Nanobody Substitutions at the Surface of a DUF218 Domain

The target is a DUF218 domain-containing protein from a Candidatus Uhrbacteria bacterium. Its binding site is a largely helical surface beside a loop, mixing hydrophobic and charged side chains. Structures and outcomes here are computed, with each change judged from a predicted interface rather than measured.

Target: MNSRRIEAVTVMFCGPHDNDGMVSFRRVDHAITVANRESSPLLLAGDARRGYDLVLFRIRAIEGGVRDVQNLYHPKANTLSDAGSLARQLLTPRFQQVVEILLVTDSWHMARASCMLAGELARICQGRTFTLVSKDVTIGPTPPEHVLDGELRGKEDYLRGAYGQRAVVQPFGKPSAGRV

Starting nanobody: EVQLVESGGGLVQAGDSLRLSCTASGRLSDRYFVAWFRQAPGKEREFVSVISWDRGIPDYADSVRGRFSISADSAKNTVYLQMNSLKPEDTAVYYCAVGDRSRSYYGLFNLKKWHWGQGTQVTVSS

Modelled complex:
Amino acid sequence: MNSRRIEAVTVMFCGPHDNDGMVSFRRVDHAITVANRESSPLLLAGDARRGYDLVLFRIRAIEGGVRDVQNLYHPKANTLSDAGSLARQLLTPRFQQVVEILLVTDSWHMARASCMLAGELARICQGRTFTLVSKDVTIGPTPPEHVLDGELRGKEDYLRGAYGQRAVVQPFGKPSAGRV
Amino acid sequence: EVQLVESGGGLVQAGDSLRLSCTASGRLSDRYFVAWFRQAPGKEREFVSVISWDRGIPDYADSVRGRFSISADSAKNTVYLQMNSLKPEDTAVYYCAVGDRSRSYYGLFNLKKWHWGQGTQVTVSS
């Protein structure tokens, strides 16, 4: 297989570390399985806490047999920055022929993550078409209600264009900062 | 139980190099990560570099990538941090620590479960 023609990538959006990292490493293990099965590069986009979480995930991926692992680091990562980091990476020469993106994240997060990724791809990679394939992680307990509420609010904020040239509107008092 | 002793710290000028050593008192498990962290006065302890003990796979914080290099000498139970092109911002107490990945990595996010050395001071003057 010629590694120079990269037509697919696997990307993991890392998510929170609520259970001493157990859920996070199960997510990484799923991403490793997907990347190995597809013989694709693995891109790790992270909600990294002290900057080392993505490093540990990258090392585990290499030990799990993934030959091509790249971190998509952002100093204050969230789902929006993860999607943007991937989209910008796809503009580089290595990835100009990519047409398929295998997105790994938790099933409860997939609706928001895929929505935001599709939106950021359309915004940043204008003129390119991608097949976005969901590779849900279904392991672990249902997250608390406030996490699920945050998923709905985050998706709504993104669809409203929360990139924030939001005028401050005052019909019920001051809106929040106008940015997500 | 493992005990870690850092050495090699000191006072240097910006642009200089230093090499830190972290020597373990007992045999390190193949399942350990060995890492360097640093803490400047009034700041949170921050990650610098890590190496897997069995395979020697290194990684680095972005702030030091390209300037610092981590390596291991298993025969001497020692991990080194080569610090080149030092800046005043690198001034900190540098700590060696080991994390146990024996159950896949699950305990590694809880730094309180890591085993820590006493630290060695690095001061970089302008």

Numbering is sequential along each chain, without an antibody scheme. Substitutions are always in the binder, and each design is compared with the parent sequence, the best so far.

The first design has tryptophan in place of Val50 and isoleucine in place of Tyr106. Predicted affinity falls. Both original residues only graze the target, and the new pose is too uncertain to explain the loss.

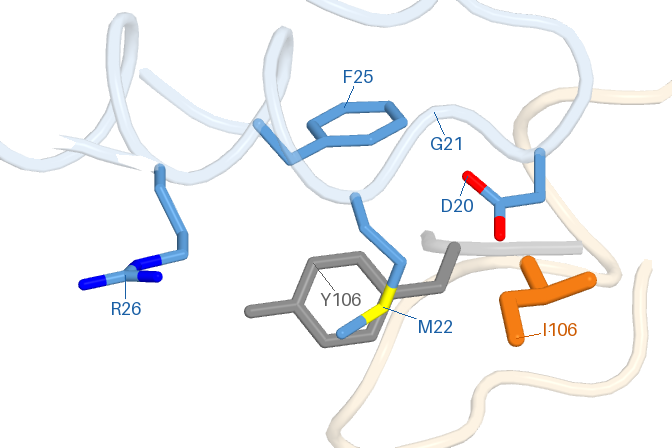
Isoleucine in place of Tyr106 near target Asp20 and Phe25, with the old side chain gray, the new one orange and target residues blue. Each close-up shows one of several predicted models, with close polar atoms joined by dashes; the text follows the consensus of the predictions, so the two can differ.

Next come isoleucine in place of Phe33 and threonine in place of Pro58, and predicted affinity rises sharply. Ile33 keeps contact with target Ile59 but leaves Leu56. Thr58 forms a backbone hydrogen bond with target Arg58, which proline scarcely reached. Both substitutions enter the parent sequence.

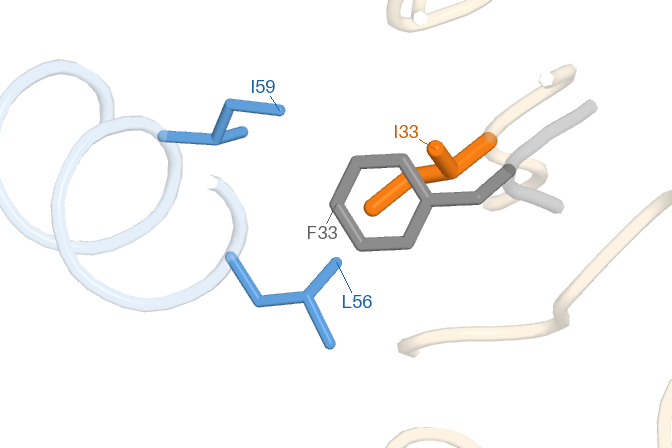
Isoleucine in place of Phe33, with target Leu56 and Ile59.

With valine in place of Thr58 and methionine in place of Leu108, predicted affinity falls steeply. Methionine lies against target Phe25 and Leu56, making more contact than leucine did, but the hydrogen bond to target Arg58 disappears. That bond may matter more than the added packing.

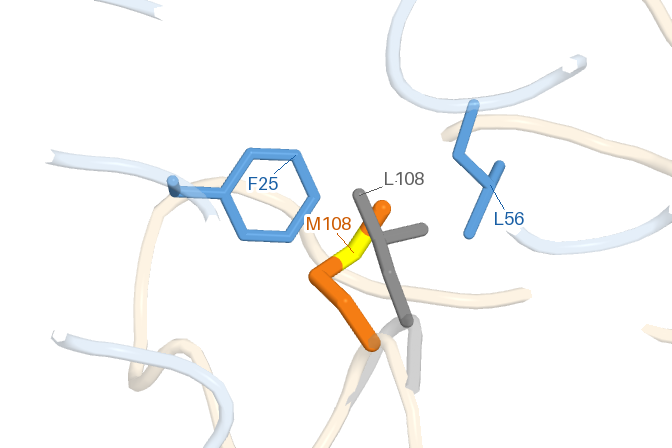
Methionine in place of Leu108, with target Phe25 and Leu56.

Asparagine in place of Arg101 and leucine in place of Tyr106 lower predicted affinity. Short, neutral asparagine cannot keep arginine's salt bridge to target Glu63, a plausible cost. Position 106 meanwhile trades target Asp20 for Met22.

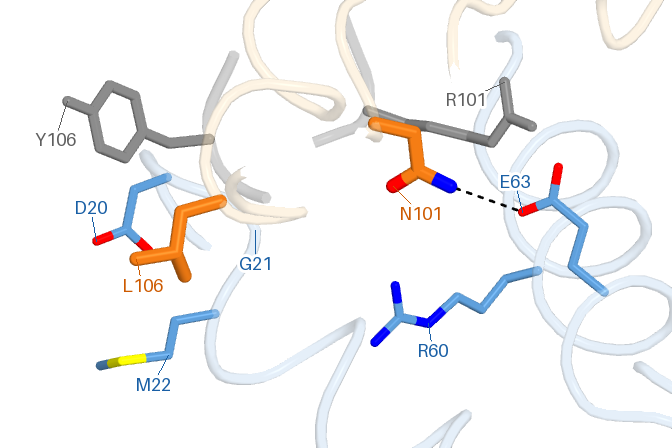
Asparagine in place of Arg101 and leucine in place of Tyr106, with target Asp20, Met22 and Glu63.

The next design has lysine in place of Tyr106 and tyrosine in place of Phe109. Predicted affinity falls. Lysine retains contact with target Asp20. Tyr109, however, loses phenylalanine's contacts with target His17, Ser24 and Phe57 and its backbone hydrogen bonds, suggesting that the hydroxyl fits poorly.

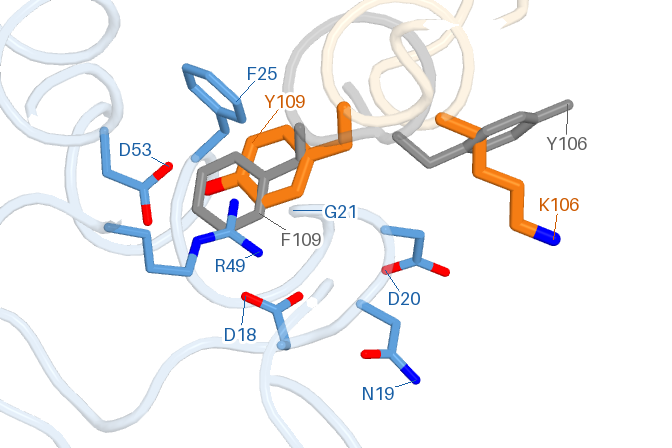
Lysine in place of Tyr106 and tyrosine in place of Phe109, with target Asp20, Phe25 and Asp53.

Lysine in place of Phe109, with phenylalanine in place of Leu111, brings a large fall in predicted affinity. Position 111 still meets target Tyr52, but lysine abandons the pocket around target Phe25 and Phe57, probably because burying a charge is costly. The pose shifts, and binder Tyr105 loses its packing too.

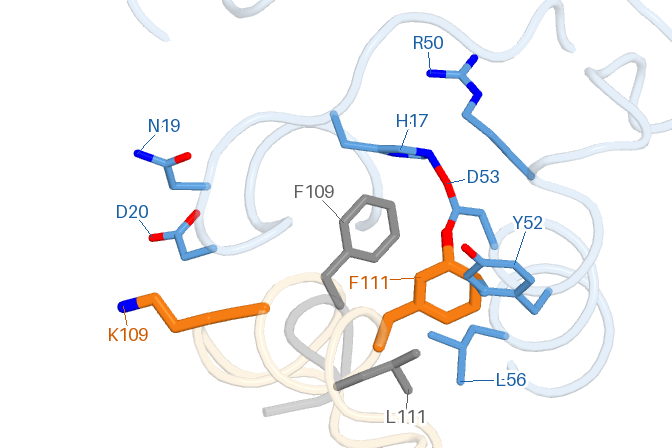
Lysine in place of Phe109 and phenylalanine in place of Leu111, with target Asn19, Asp20 and Tyr52.

Given proline in place of Ile33 and serine in place of Tyr106, predicted affinity drops sharply. The old side chains rested on target Ile59 and Asp20, respectively. Proline could distort the backbone, but without a reliable pose that remains speculation.

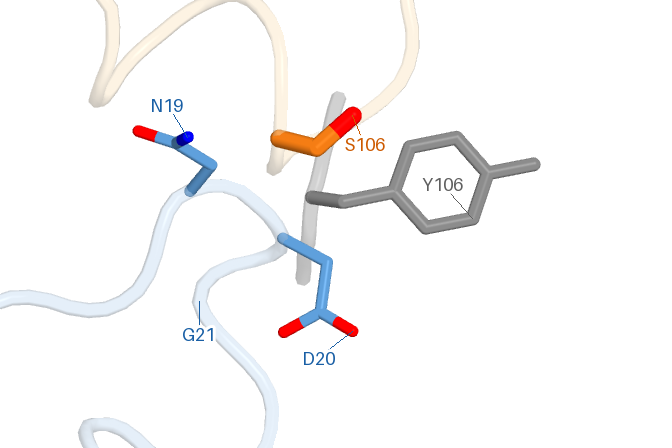
Serine in place of Tyr106, with target Asn19, Asp20 and Gly21.

With serine in place of Tyr32 and leucine in place of Phe109, predicted affinity rises. Position 32 has no consistent target contact before or after. Leucine keeps most of phenylalanine's neighbors, including target Phe25 and Phe57. Binder Arg31 gains a salt bridge to target Glu63, and binder Gly107 a backbone hydrogen bond to target Asp20, perhaps through a subtle reseating. This becomes the parent sequence.

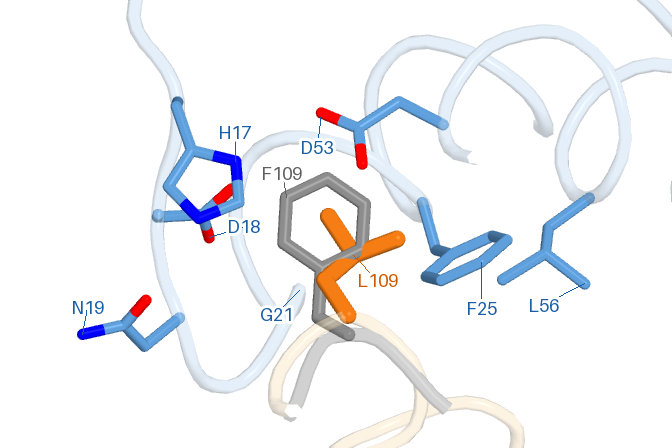
Leucine in place of Phe109, with target His17, Gly21, Phe25 and Asp53.

Histidine in place of Arg55 and histidine in place of Leu109 reduce predicted affinity. His55 reaches target Ile59, where arginine hardly met the surface. The more polar His109 keeps only target Gly21 and Asp53, and losing the aromatic neighbors may outweigh that gain.

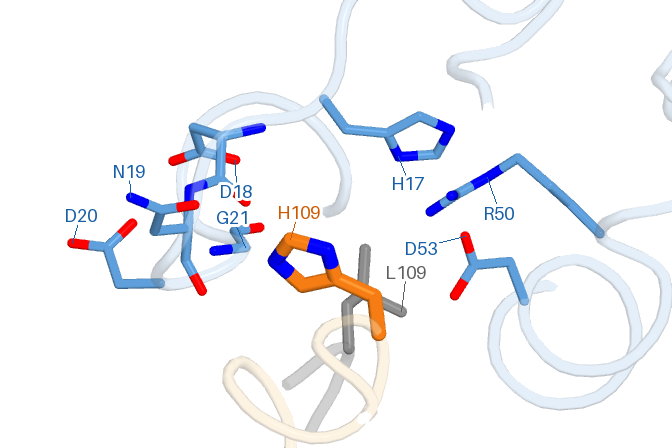
Histidine in place of Leu109, with target Gly21 and Asp53.

The following design carries tyrosine in place of Leu109 and methionine in place of Leu111. Predicted affinity falls a long way. Methionine stays on target Tyr52, while tyrosine broadens its contacts and hydrogen-bonds to target His17. Binder Gly107 loses its bond to target Asp20, but the contacts do not readily explain so large a decline.

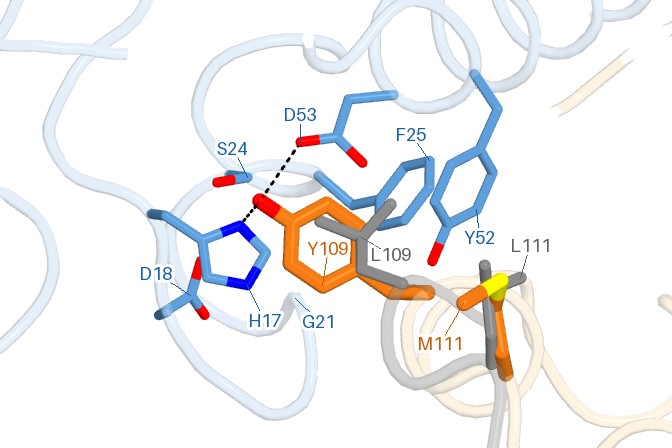
Tyrosine in place of Leu109 and methionine in place of Leu111, with target His17, Phe25 and Tyr52.

With glutamate in place of Leu109 and isoleucine in place of Leu111, predicted affinity plunges. Isoleucine still touches target Tyr52, but glutamate leaves the pocket and only brushes target Asn19 as the pose moves. Together with lysine, this suggests that the pocket rejects either charge.

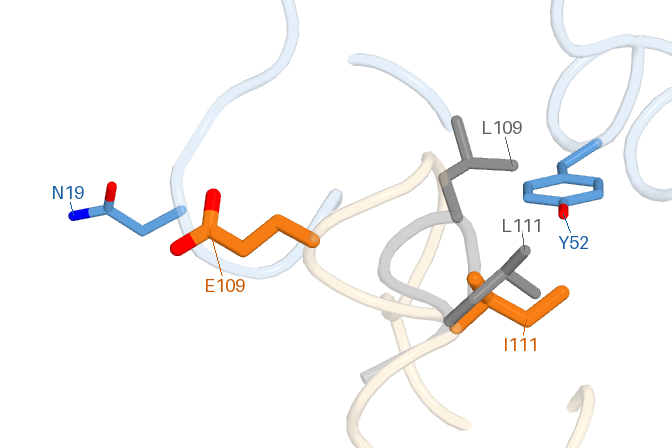
Glutamate in place of Leu109 and isoleucine in place of Leu111, with target Asn19 and Tyr52 and the old binder overlaid on the new pose.

Leucine in place of Ile33 and glutamine in place of Tyr106 leave predicted affinity essentially unchanged. Position 33 moves from target Leu56 to Ile59. Glutamine covers target Gly21, Met22 and Phe25 as tyrosine did, so a ring may be dispensable here. The parent sequence stays.

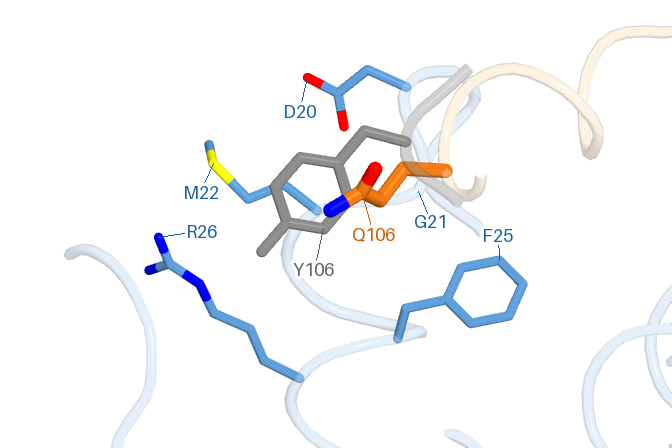
Glutamine in place of Tyr106, with target Gly21, Met22 and Phe25.

Now take tyrosine in place of Ile57 and arginine in place of Tyr105: predicted affinity falls sharply. Tyr57 keeps target Ile62 but loses Ile59. Arg105 gives up packing on target Phe25 and Arg60 and a hydrogen bond to Glu63, possibly repelled by Arg60. Binder Thr58 also loses its hydrogen bond.

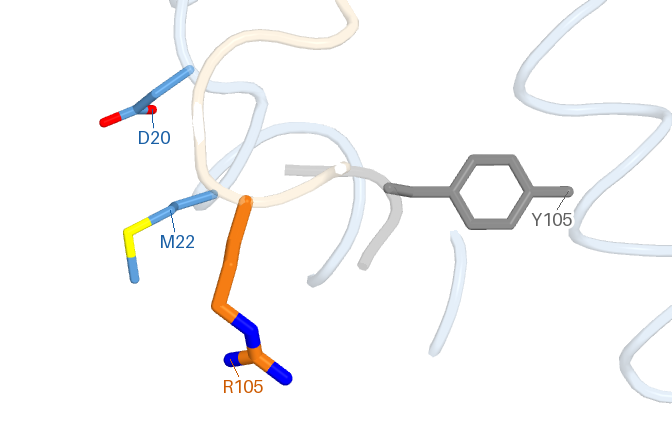
Arginine in place of Tyr105, with target Asp20 and Met22 and the old binder overlaid on the new pose.

Threonine in place of Ser52 and tryptophan in place of Tyr105 raise predicted affinity. Threonine, with its extra methyl group, reaches target Ile59, whereas serine had no steady partner. Tryptophan forfeits the hydrogen bond to target Glu63 but spreads across Phe25, Leu56, Ile59 and Arg60. Broader nonpolar contact plausibly compensates, and both substitutions join the parent sequence.

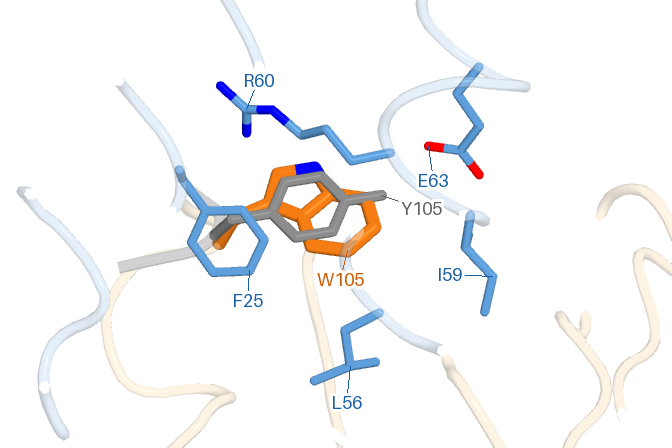
Tryptophan in place of Tyr105, with target Phe25, Leu56, Ile59, Arg60 and Glu63.

With valine in place of Asp59 and isoleucine in place of Leu109, predicted affinity declines. Valine retains target Val55 but cannot form aspartate's salt bridge to target Arg58, and binder Thr58 loses its bond there too. Isoleucine, branched nearer the backbone, misses target His17, Gly21 and Leu56. Either substitution could be responsible.

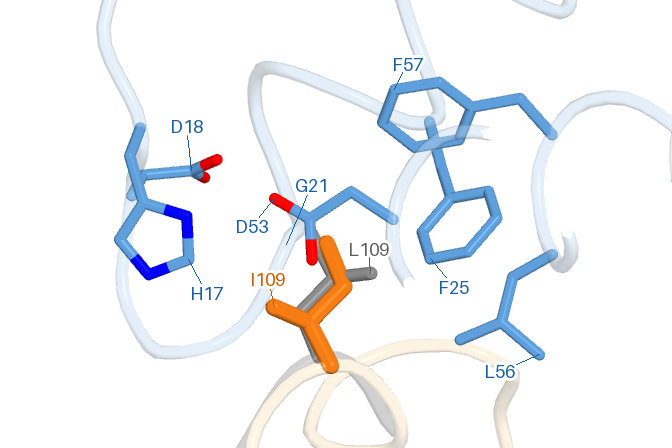
Isoleucine in place of Leu109, with target His17, Gly21, Phe25, Leu56 and Phe57.

Histidine in place of Arg101 comes with glutamine in place of Trp105, and predicted affinity falls. Histidine touches target Glu63 without a salt bridge, and glutamine exchanges tryptophan's broad packing for a glancing contact with target Arg60. A new salt bridge from binder Arg103 to target Asp29 apparently cannot compensate.

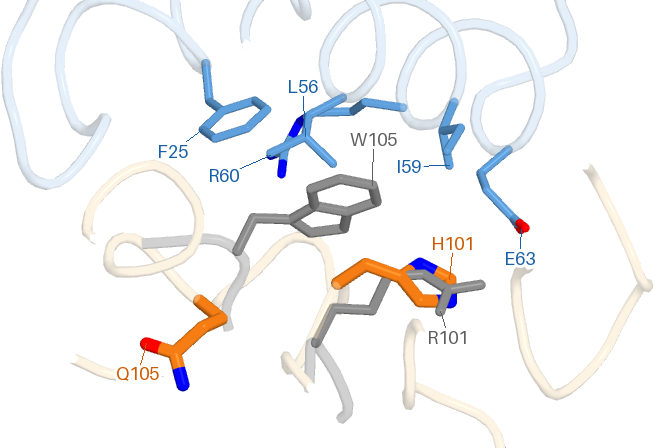
Histidine in place of Arg101 and glutamine in place of Trp105, with target Phe25, Arg60 and Glu63.

The best design overall carries Ser32, Ile33, Thr52, Thr58, Trp105 and Leu109. Its predicted affinity is far above that of the starting nanobody, and its interface is modelled with confidence.

Final sequence: EVQLVESGGGLVQAGDSLRLSCTASGRLSDRSIVAWFRQAPGKEREFVSVITWDRGITDYADSVRGRFSISADSAKNTVYLQMNSLKPEDTAVYYCAVGDRSRSWYGLLNLKKWHWGQGTQVTVSS

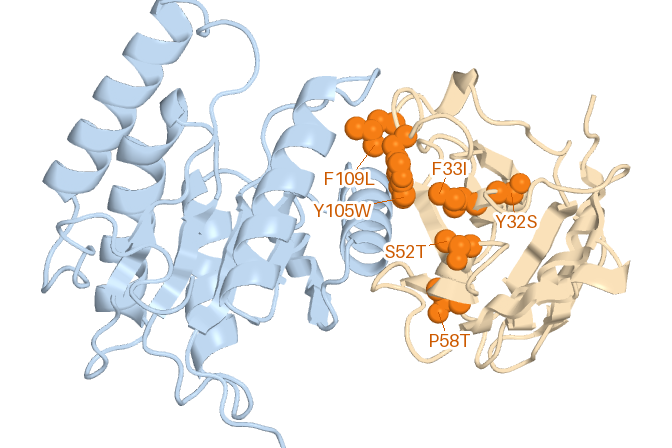
The final complex, with the target pale blue, the binder pale orange and side chains that differ from the start as orange spheres.

Because substitutions come in pairs, individual preferences remain inferences. The predictions favor a hydrophobic center: leucine at binder position 109, against target Phe25, Leu56 and Phe57, and a large aromatic such as tryptophan at 105, spanning target Phe25 to Arg60. Around it, binder Val50 and Thr52 cover target Ile59, binder Ile57 meets target Ile62, and binder Phe47 and Leu111 flank target Tyr52.

At the edges, they favor complementary polar groups: binder Arg31 and Arg101 for target Glu63, binder Thr58 and Asp59 for target Arg58, and the binder Gly107 backbone for target Asp20. They argue against charged residues, histidine or tyrosine at 109, arginine or glutamine at 105, and substitutions that sacrifice the bonds to target Arg58 or the salt bridge from binder Arg101.